User: The target is a CAP domain-containing protein from Pseudonocardia, possibly just one domain of it.

Target sequence: MLLALCATFYLGVGTGVGAAQTGVSSTDITQAVNAHNSLRQQVAKDETARLKRTITIPNVSWDAAVAATAQDWANKEAVRLKANPNSSPQHRPNNVYGENTFWQWSTPSQPNVTPIPATNYWGGERSLYNYESNACSGGGIACKHYTQMVWAKTLKIGCGKAQWSVGTKNYVLWVCNYSPKGNISGQRPY

Starting minibinder: MELFNKDGIRLEALPAKDEDGEPIYQHFLTLRRADGSEVQKMIETDREEPIAAQIKLFLNVVGASL

Predicted starting complex, target first:
Amino acid sequence: MLLALCATFYLGVGTGVGAAQTGVSSTDITQAVNAHNSLRQQVAKDETARLKRTITIPNVSWDAAVAATAQDWANKEAVRLKANPNSSPQHRPNNVYGENTFWQWSTPSQPNVTPIPATNYWGGERSLYNYESNACSGGGIACKHYTQMVWAKTLKIGCGKAQWSVGTKNYVLWVCNYSPKGNISGQRPY
Amino acid sequence: MELFNKDGIRLEALPAKDEDGEPIYQHFLTLRRADGSEVQKMIETDREEPIAAQIKLFLNVVGASL
């Protein structure tokens, strides 16, 4: 694992694909972390007032190892989905981290490739979550992106981004991984 | 499977699996713009058909993306 990453970095000349496969800029990192922490802080404040007890949801921080696993999966999925345009994104099997995915395509223009559409959609699932029943109004998993974002015991995030085209369709895939994994059956996020 | 297609909004569903291998549905909501371009987002649920709140969430995200 480590040696492969080092070799990828050594191939900067003539291998723009390898450098492009890291996917996320420093601005992307800041936006993803801030979107998570803004939501975590707002939910802790709102729920403290509503539940009349102190709810603490610590800020997350970016972790390079967690991000590497997310980026590896985003790259693998981009290859598969480019080759199989009638397929759809899948989660990494046997992932030791929690995982949120989001894809969007646009034609003929590029979609918004920042993390904001993903974090807005995942966070917006808040409206589907009922804390008292610990359930999603849209079904068993319909709000699970939100509950992972606000999972208090999760302290590290890392995300990957992949972009590709098939004909005039331009895709972006965001994969965020979370450590420790949230969404443990039977547990509330806070 | 196409569940809805009206007024430039198309909803399609595909079976899929969650990160634990359990069955779910992925829903693809596509908006066709007046200039003929399209944007699509995916949502996941363990239901074959999404609820109205999920469709409303999609429309909010599409608005933020445009």

Expert: All structures and binding changes here are computational predictions, not laboratory measurements.

User: Claim: the candidate with E19I and F58L is a better predicted binder than the starting design. Agree or disagree?

Expert: Disagree; it is predicted to bind worse. Binder position 19 lies in a loop and 58 in the helix. Neither design docks convincingly, so contacts cannot explain the drop.

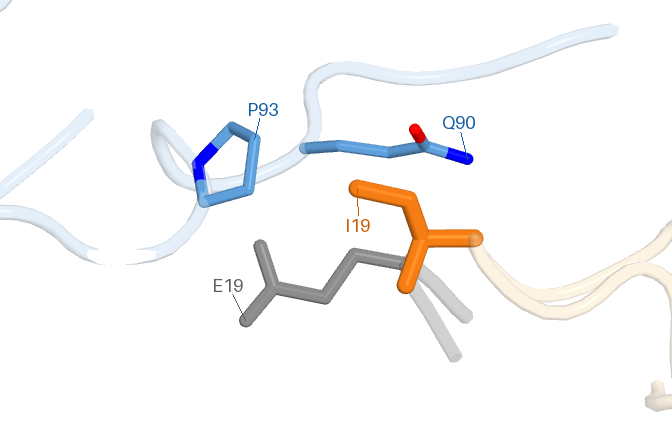
E19I near target Gln90 and Pro93, with the old binder overlaid on the new pose, the old side chain gray, the new one orange and target residues blue. Dashes in these pictures mark polar contacts in a single prediction; only those that persist from model to model count as bonds in the text.

User: Does E44T make the binder less effective in the predictions?

Expert: Yes, less effective. Threonine removes a negative charge from the binder's fourth strand, and the binder's placement remains uncertain.

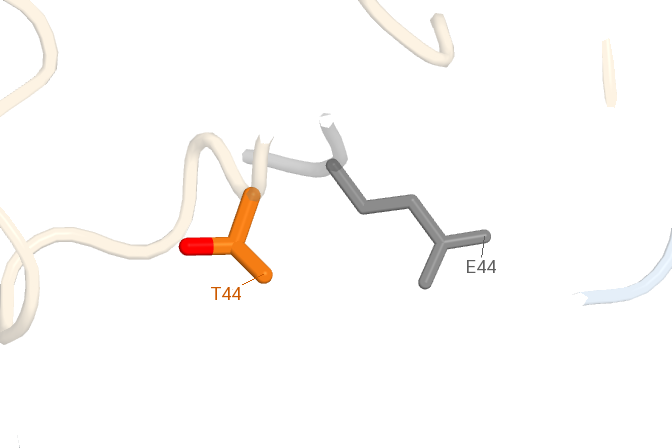
E44T, with the old binder overlaid on the new pose and no target residue close enough to draw.

User: Does E44Y help the modelled binder stick to the target?

Expert: No, it makes predicted binding worse. An aromatic ring here also yields no reliable pose, so the starting design stays.

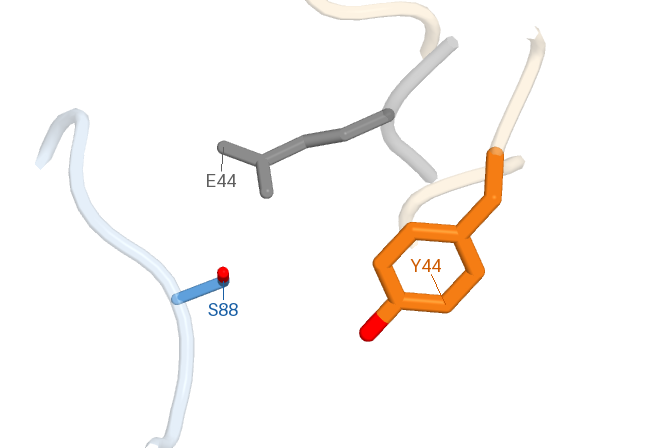
E44Y near target Ser88, with the old binder overlaid on the new pose.

User: Suppose D46T and R47E are introduced. What happens to predicted binding?

Expert: It probably weakens. These substitutions rearrange the charges in a binder loop, but there is still no trustworthy interface to interpret.

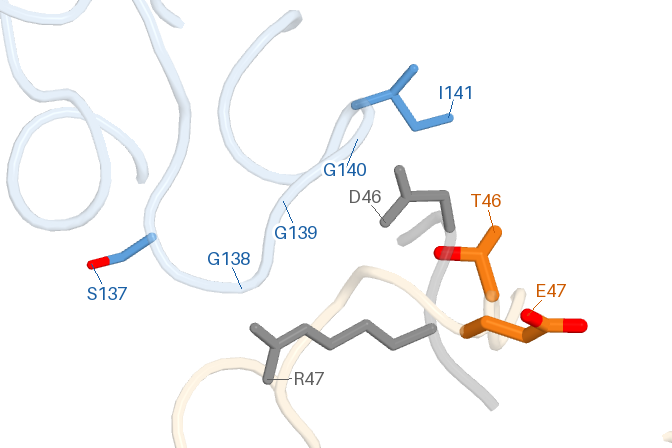
D46T and R47E beside target Ser137 through Ile141.

User: Claim: E38M improves predicted binding. Agree or disagree?

Expert: Agree, and by a wide margin. A well-defined pose appears, in which Met38, on the binder's fourth strand, rests against target Trp105 and Thr107 and pairs its backbone with that of Thr107. Uncharged, flexible methionine plausibly suits the tryptophan's surface better than glutamate does. This becomes the best design so far.

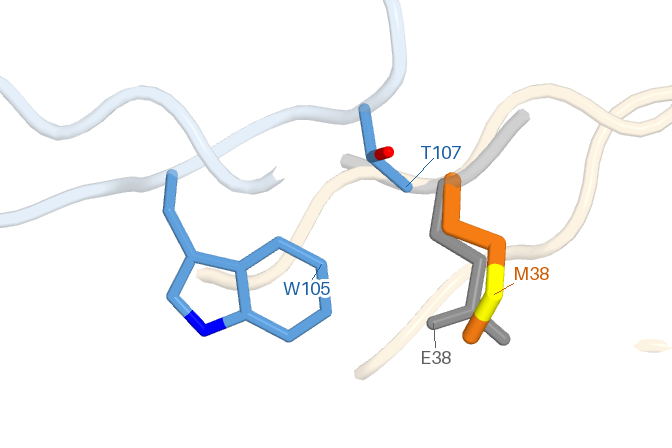
E38M beside target Trp105 and Thr107.

User: Does adding Q26R make the binder less effective in the predictions?

Expert: Yes, far less. Gln26, on the binder's third strand, hydrogen-bonds to target Ser88 and the backbone of Pro89. With arginine, the pose becomes unreliable. The longer, charged side chain may be harder to accommodate against this loop.

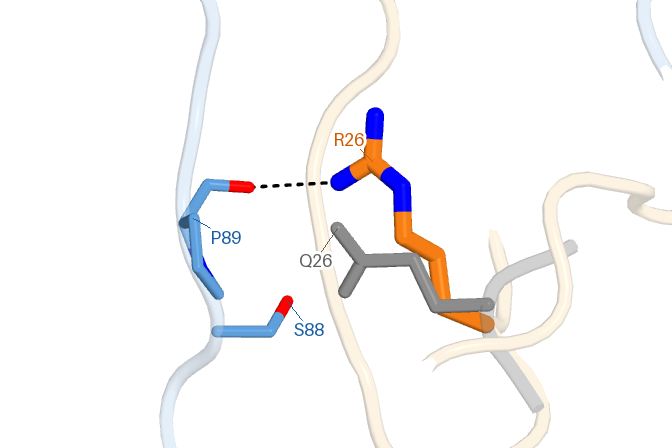
Q26R beside target Ser88 and Pro89.

User: Do Q40T and D46Y together strengthen modelled binding?

Expert: No, they make it much worse. Binder Gln40 lies against target Trp105 and hydrogen-bonds to it, including backbone to backbone. Binder Asp46 touches target Gly139 and bonds to the backbone of Gly140. The candidate has no dependable pose. Threonine may be too short or tyrosine too bulky, but their effects cannot be separated.

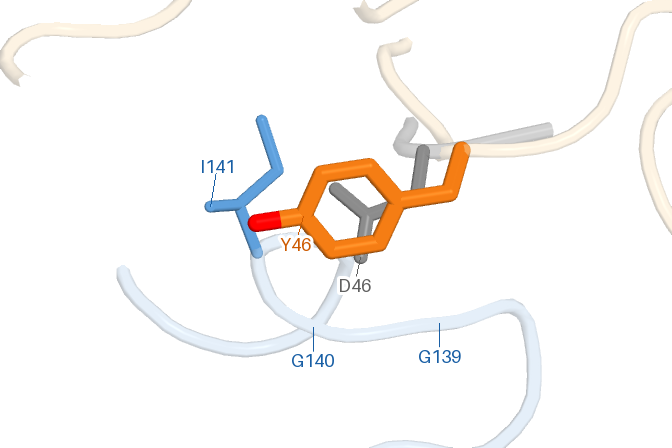
D46Y beside target Gly139, Gly140 and Ile141.

User: Suppose K41V is introduced. What happens to predicted binding?

Expert: It likely improves greatly. Lys41, on the binder's fourth strand, touches target Phe102 and Gln104 and hydrogen-bonds to the latter. Valine keeps only nonpolar contact with Gln104, but new hydrogen bonds appear nearby: binder Met42 pairs backbones with target Trp103, the backbone of binder Glu44 reaches target Tyr121, and binder Asp46 bonds to the backbone of target Ile141. Valine favors strand conformations, so it may seat this whole edge better. This is now the best design so far.

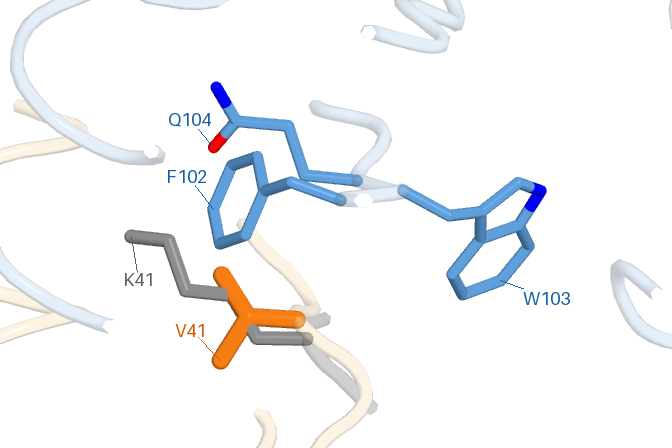
K41V beside target Phe102, Trp103 and Gln104.

User: Claim: Q26L with M42F gives a better predicted binder. Agree or disagree?

Expert: Disagree; it is predicted to bind far worse. Leucine's side chain cannot form the hydrogen bonds of binder Gln26 and only grazes target Ser88. Binder Phe42 still meets target Pro89 and Trp103, but loses methionine's backbone pairing with Trp103. Binder Thr45 gains a bond to target Gly138, while those to Tyr121 and Ile141 disappear. Either substitution could be responsible.

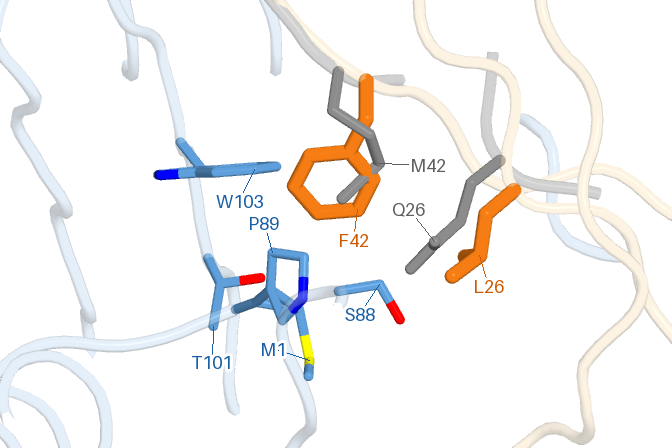
M42F and Q26L with target Met1, Ser88, Pro89, Thr101 and Trp103.

User: Do Q26R and M38E together make the binder less effective in the predictions?

Expert: Yes, less effective. With Val41 present, binder Arg26 retains the bonds to target Ser88 and Pro89. Binder Glu38 keeps methionine's contacts and adds a backbone bond to target Ser106. The losses are distant, where binder Glu44 and Asp46 release target Tyr121 and Ile141, respectively. Local contacts do not explain the decline.

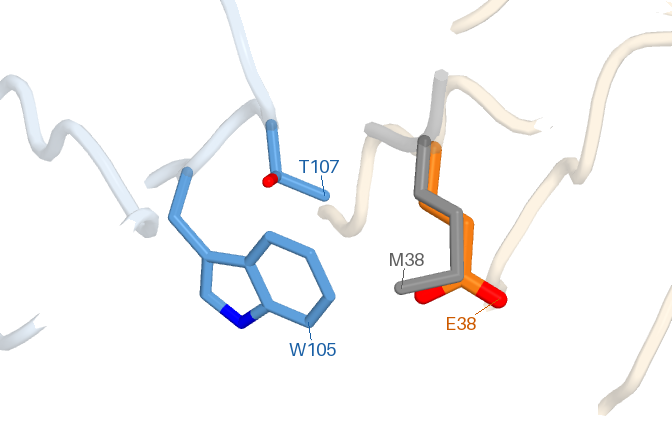
M38E beside target Trp105 and Thr107.

User: Do F28V and S37Q help the modelled binder stick?

Expert: No, they make predicted binding much worse. Phe28, on the binder's third strand, leans on target Trp103, whereas valine makes no lasting contact. Binder Ser37 only brushes target Thr107 and Pro108, while glutamine reaches Ser109 and hydrogen-bonds to it. However, backbone pairing with target Trp103 and Asn112 is lost. The missing ring is a plausible cause, though this pair cannot establish that.

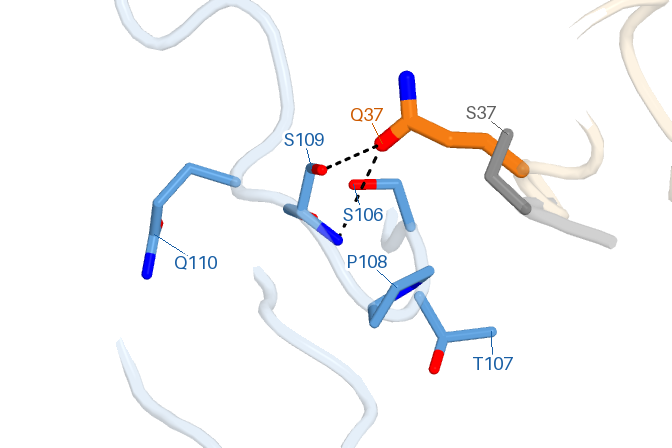
S37Q beside target Ser106 through Gln110.

User: Suppose M38E is introduced alone. What happens to predicted binding?

Expert: It probably weakens. Glutamate keeps the contacts with target Trp105 and Thr107, backbone pairing included, while binder Ala64 loses touch with target Pro117. Since either side chain reaches the same residues, methionine's advantage may lie in not placing a charge against the tryptophan.

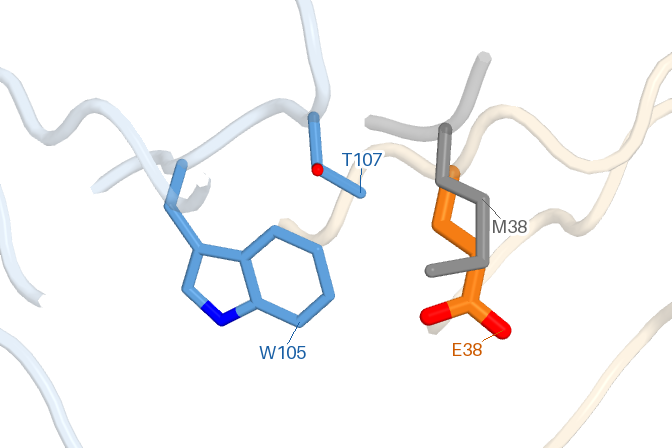
M38E beside target Trp105 and Thr107.

User: Claim: the candidate with V39Y and I43F is a better predicted binder than the best design so far. Agree or disagree?

Expert: Agree, it is predicted to bind better. On the binder's fourth strand, Val39 touches only target Ser106, while tyrosine also reaches Pro111 and Gln104, hydrogen-bonding to the latter. Binder Phe43 meets target Tyr121, as isoleucine does, and binder Glu44 now nestles against target His91 and His145. A few contacts go, including that of binder Leu57 with Tyr121. The larger rings may fill the interface better, though neither earns the credit alone. Both carry forward.

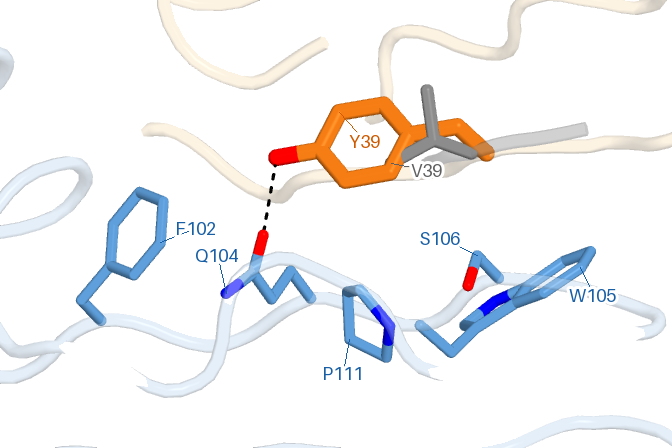
V39Y beside target Phe102, Gln104, Trp105, Ser106 and Pro111.

User: Does F43Y make the binder less effective in the predictions?

Expert: Yes, less effective. The ring still lies against target Tyr121, and binder Leu57 regains contact there. But binder Glu44 loses its backbone bond to Tyr121 and its close fit against target His145. The added hydroxyl may nudge the neighboring stretch of strand out of place.

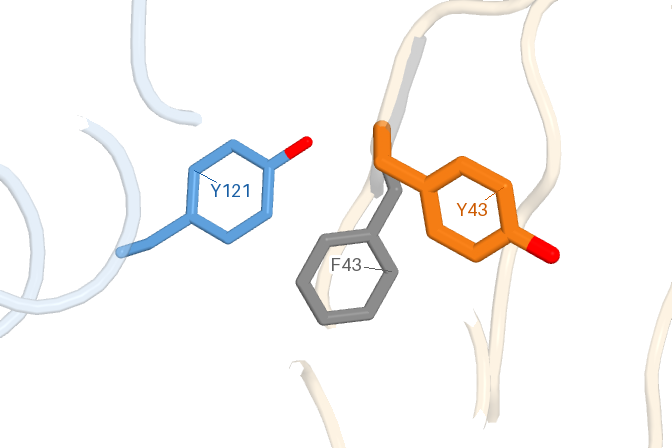
F43Y beside target Tyr121.

User: Does F28V alone strengthen modelled binding?

Expert: No, it makes it far worse. Binder Phe28 rests against target Ser88 and Trp103, and valine holds on to neither. Binder Gln40 also slips off Trp103. This isolates the substitution and suggests that the ring's reach matters, since a small hydrophobic side chain does not replace it.

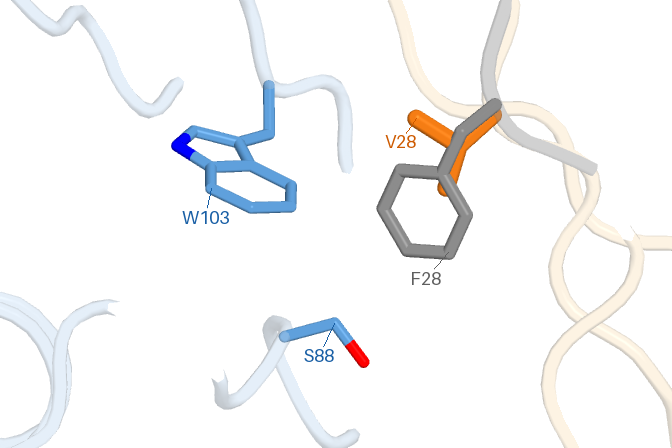
F28V beside target Ser88 and Trp103.

User: Which design comes out best, and what does this target want from a binder?

Expert: The best carries E38M, V39Y, K41V and I43F. It has a confidently modelled interface and is predicted to bind far better than the starting design.

Final sequence: MELFNKDGIRLEALPAKDEDGEPIYQHFLTLRRADGSMYQVMFETDREEPIAAQIKLFLNVVGASL

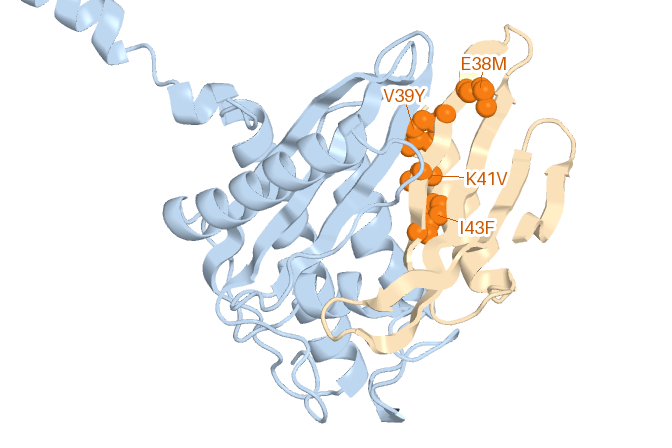
The final complex, with the target pale blue, the binder pale orange and side chains that differ from the start as orange spheres.

The predictions favor a binder strand that pairs its backbone with target Trp103, Trp105 and Thr107. Along that strand, they prefer uncharged methionine at 38, strand-friendly valine at 41, and the combination of Tyr39, reaching target Gln104, with Phe43 against target Tyr121. From the neighboring strand, they favor the ring of Phe28 against target Trp103 and the neutral amide of Gln26 at target Ser88 and Pro89.

Binder Gln40, Met42 and Asp46 also seem worth keeping, although they are only changed in paired substitutions. Asp46 bonds to the target backbone from Gly140 to Ala142, binder Glu44 bonds to target His91 and His145, and the binder's helix covers target Pro117 through Leu128.

The predictions disfavor glutamate at binder position 38, lysine at 41, arginine at 26, a hydroxyl on the ring at 43 and shrinking Phe28 to valine.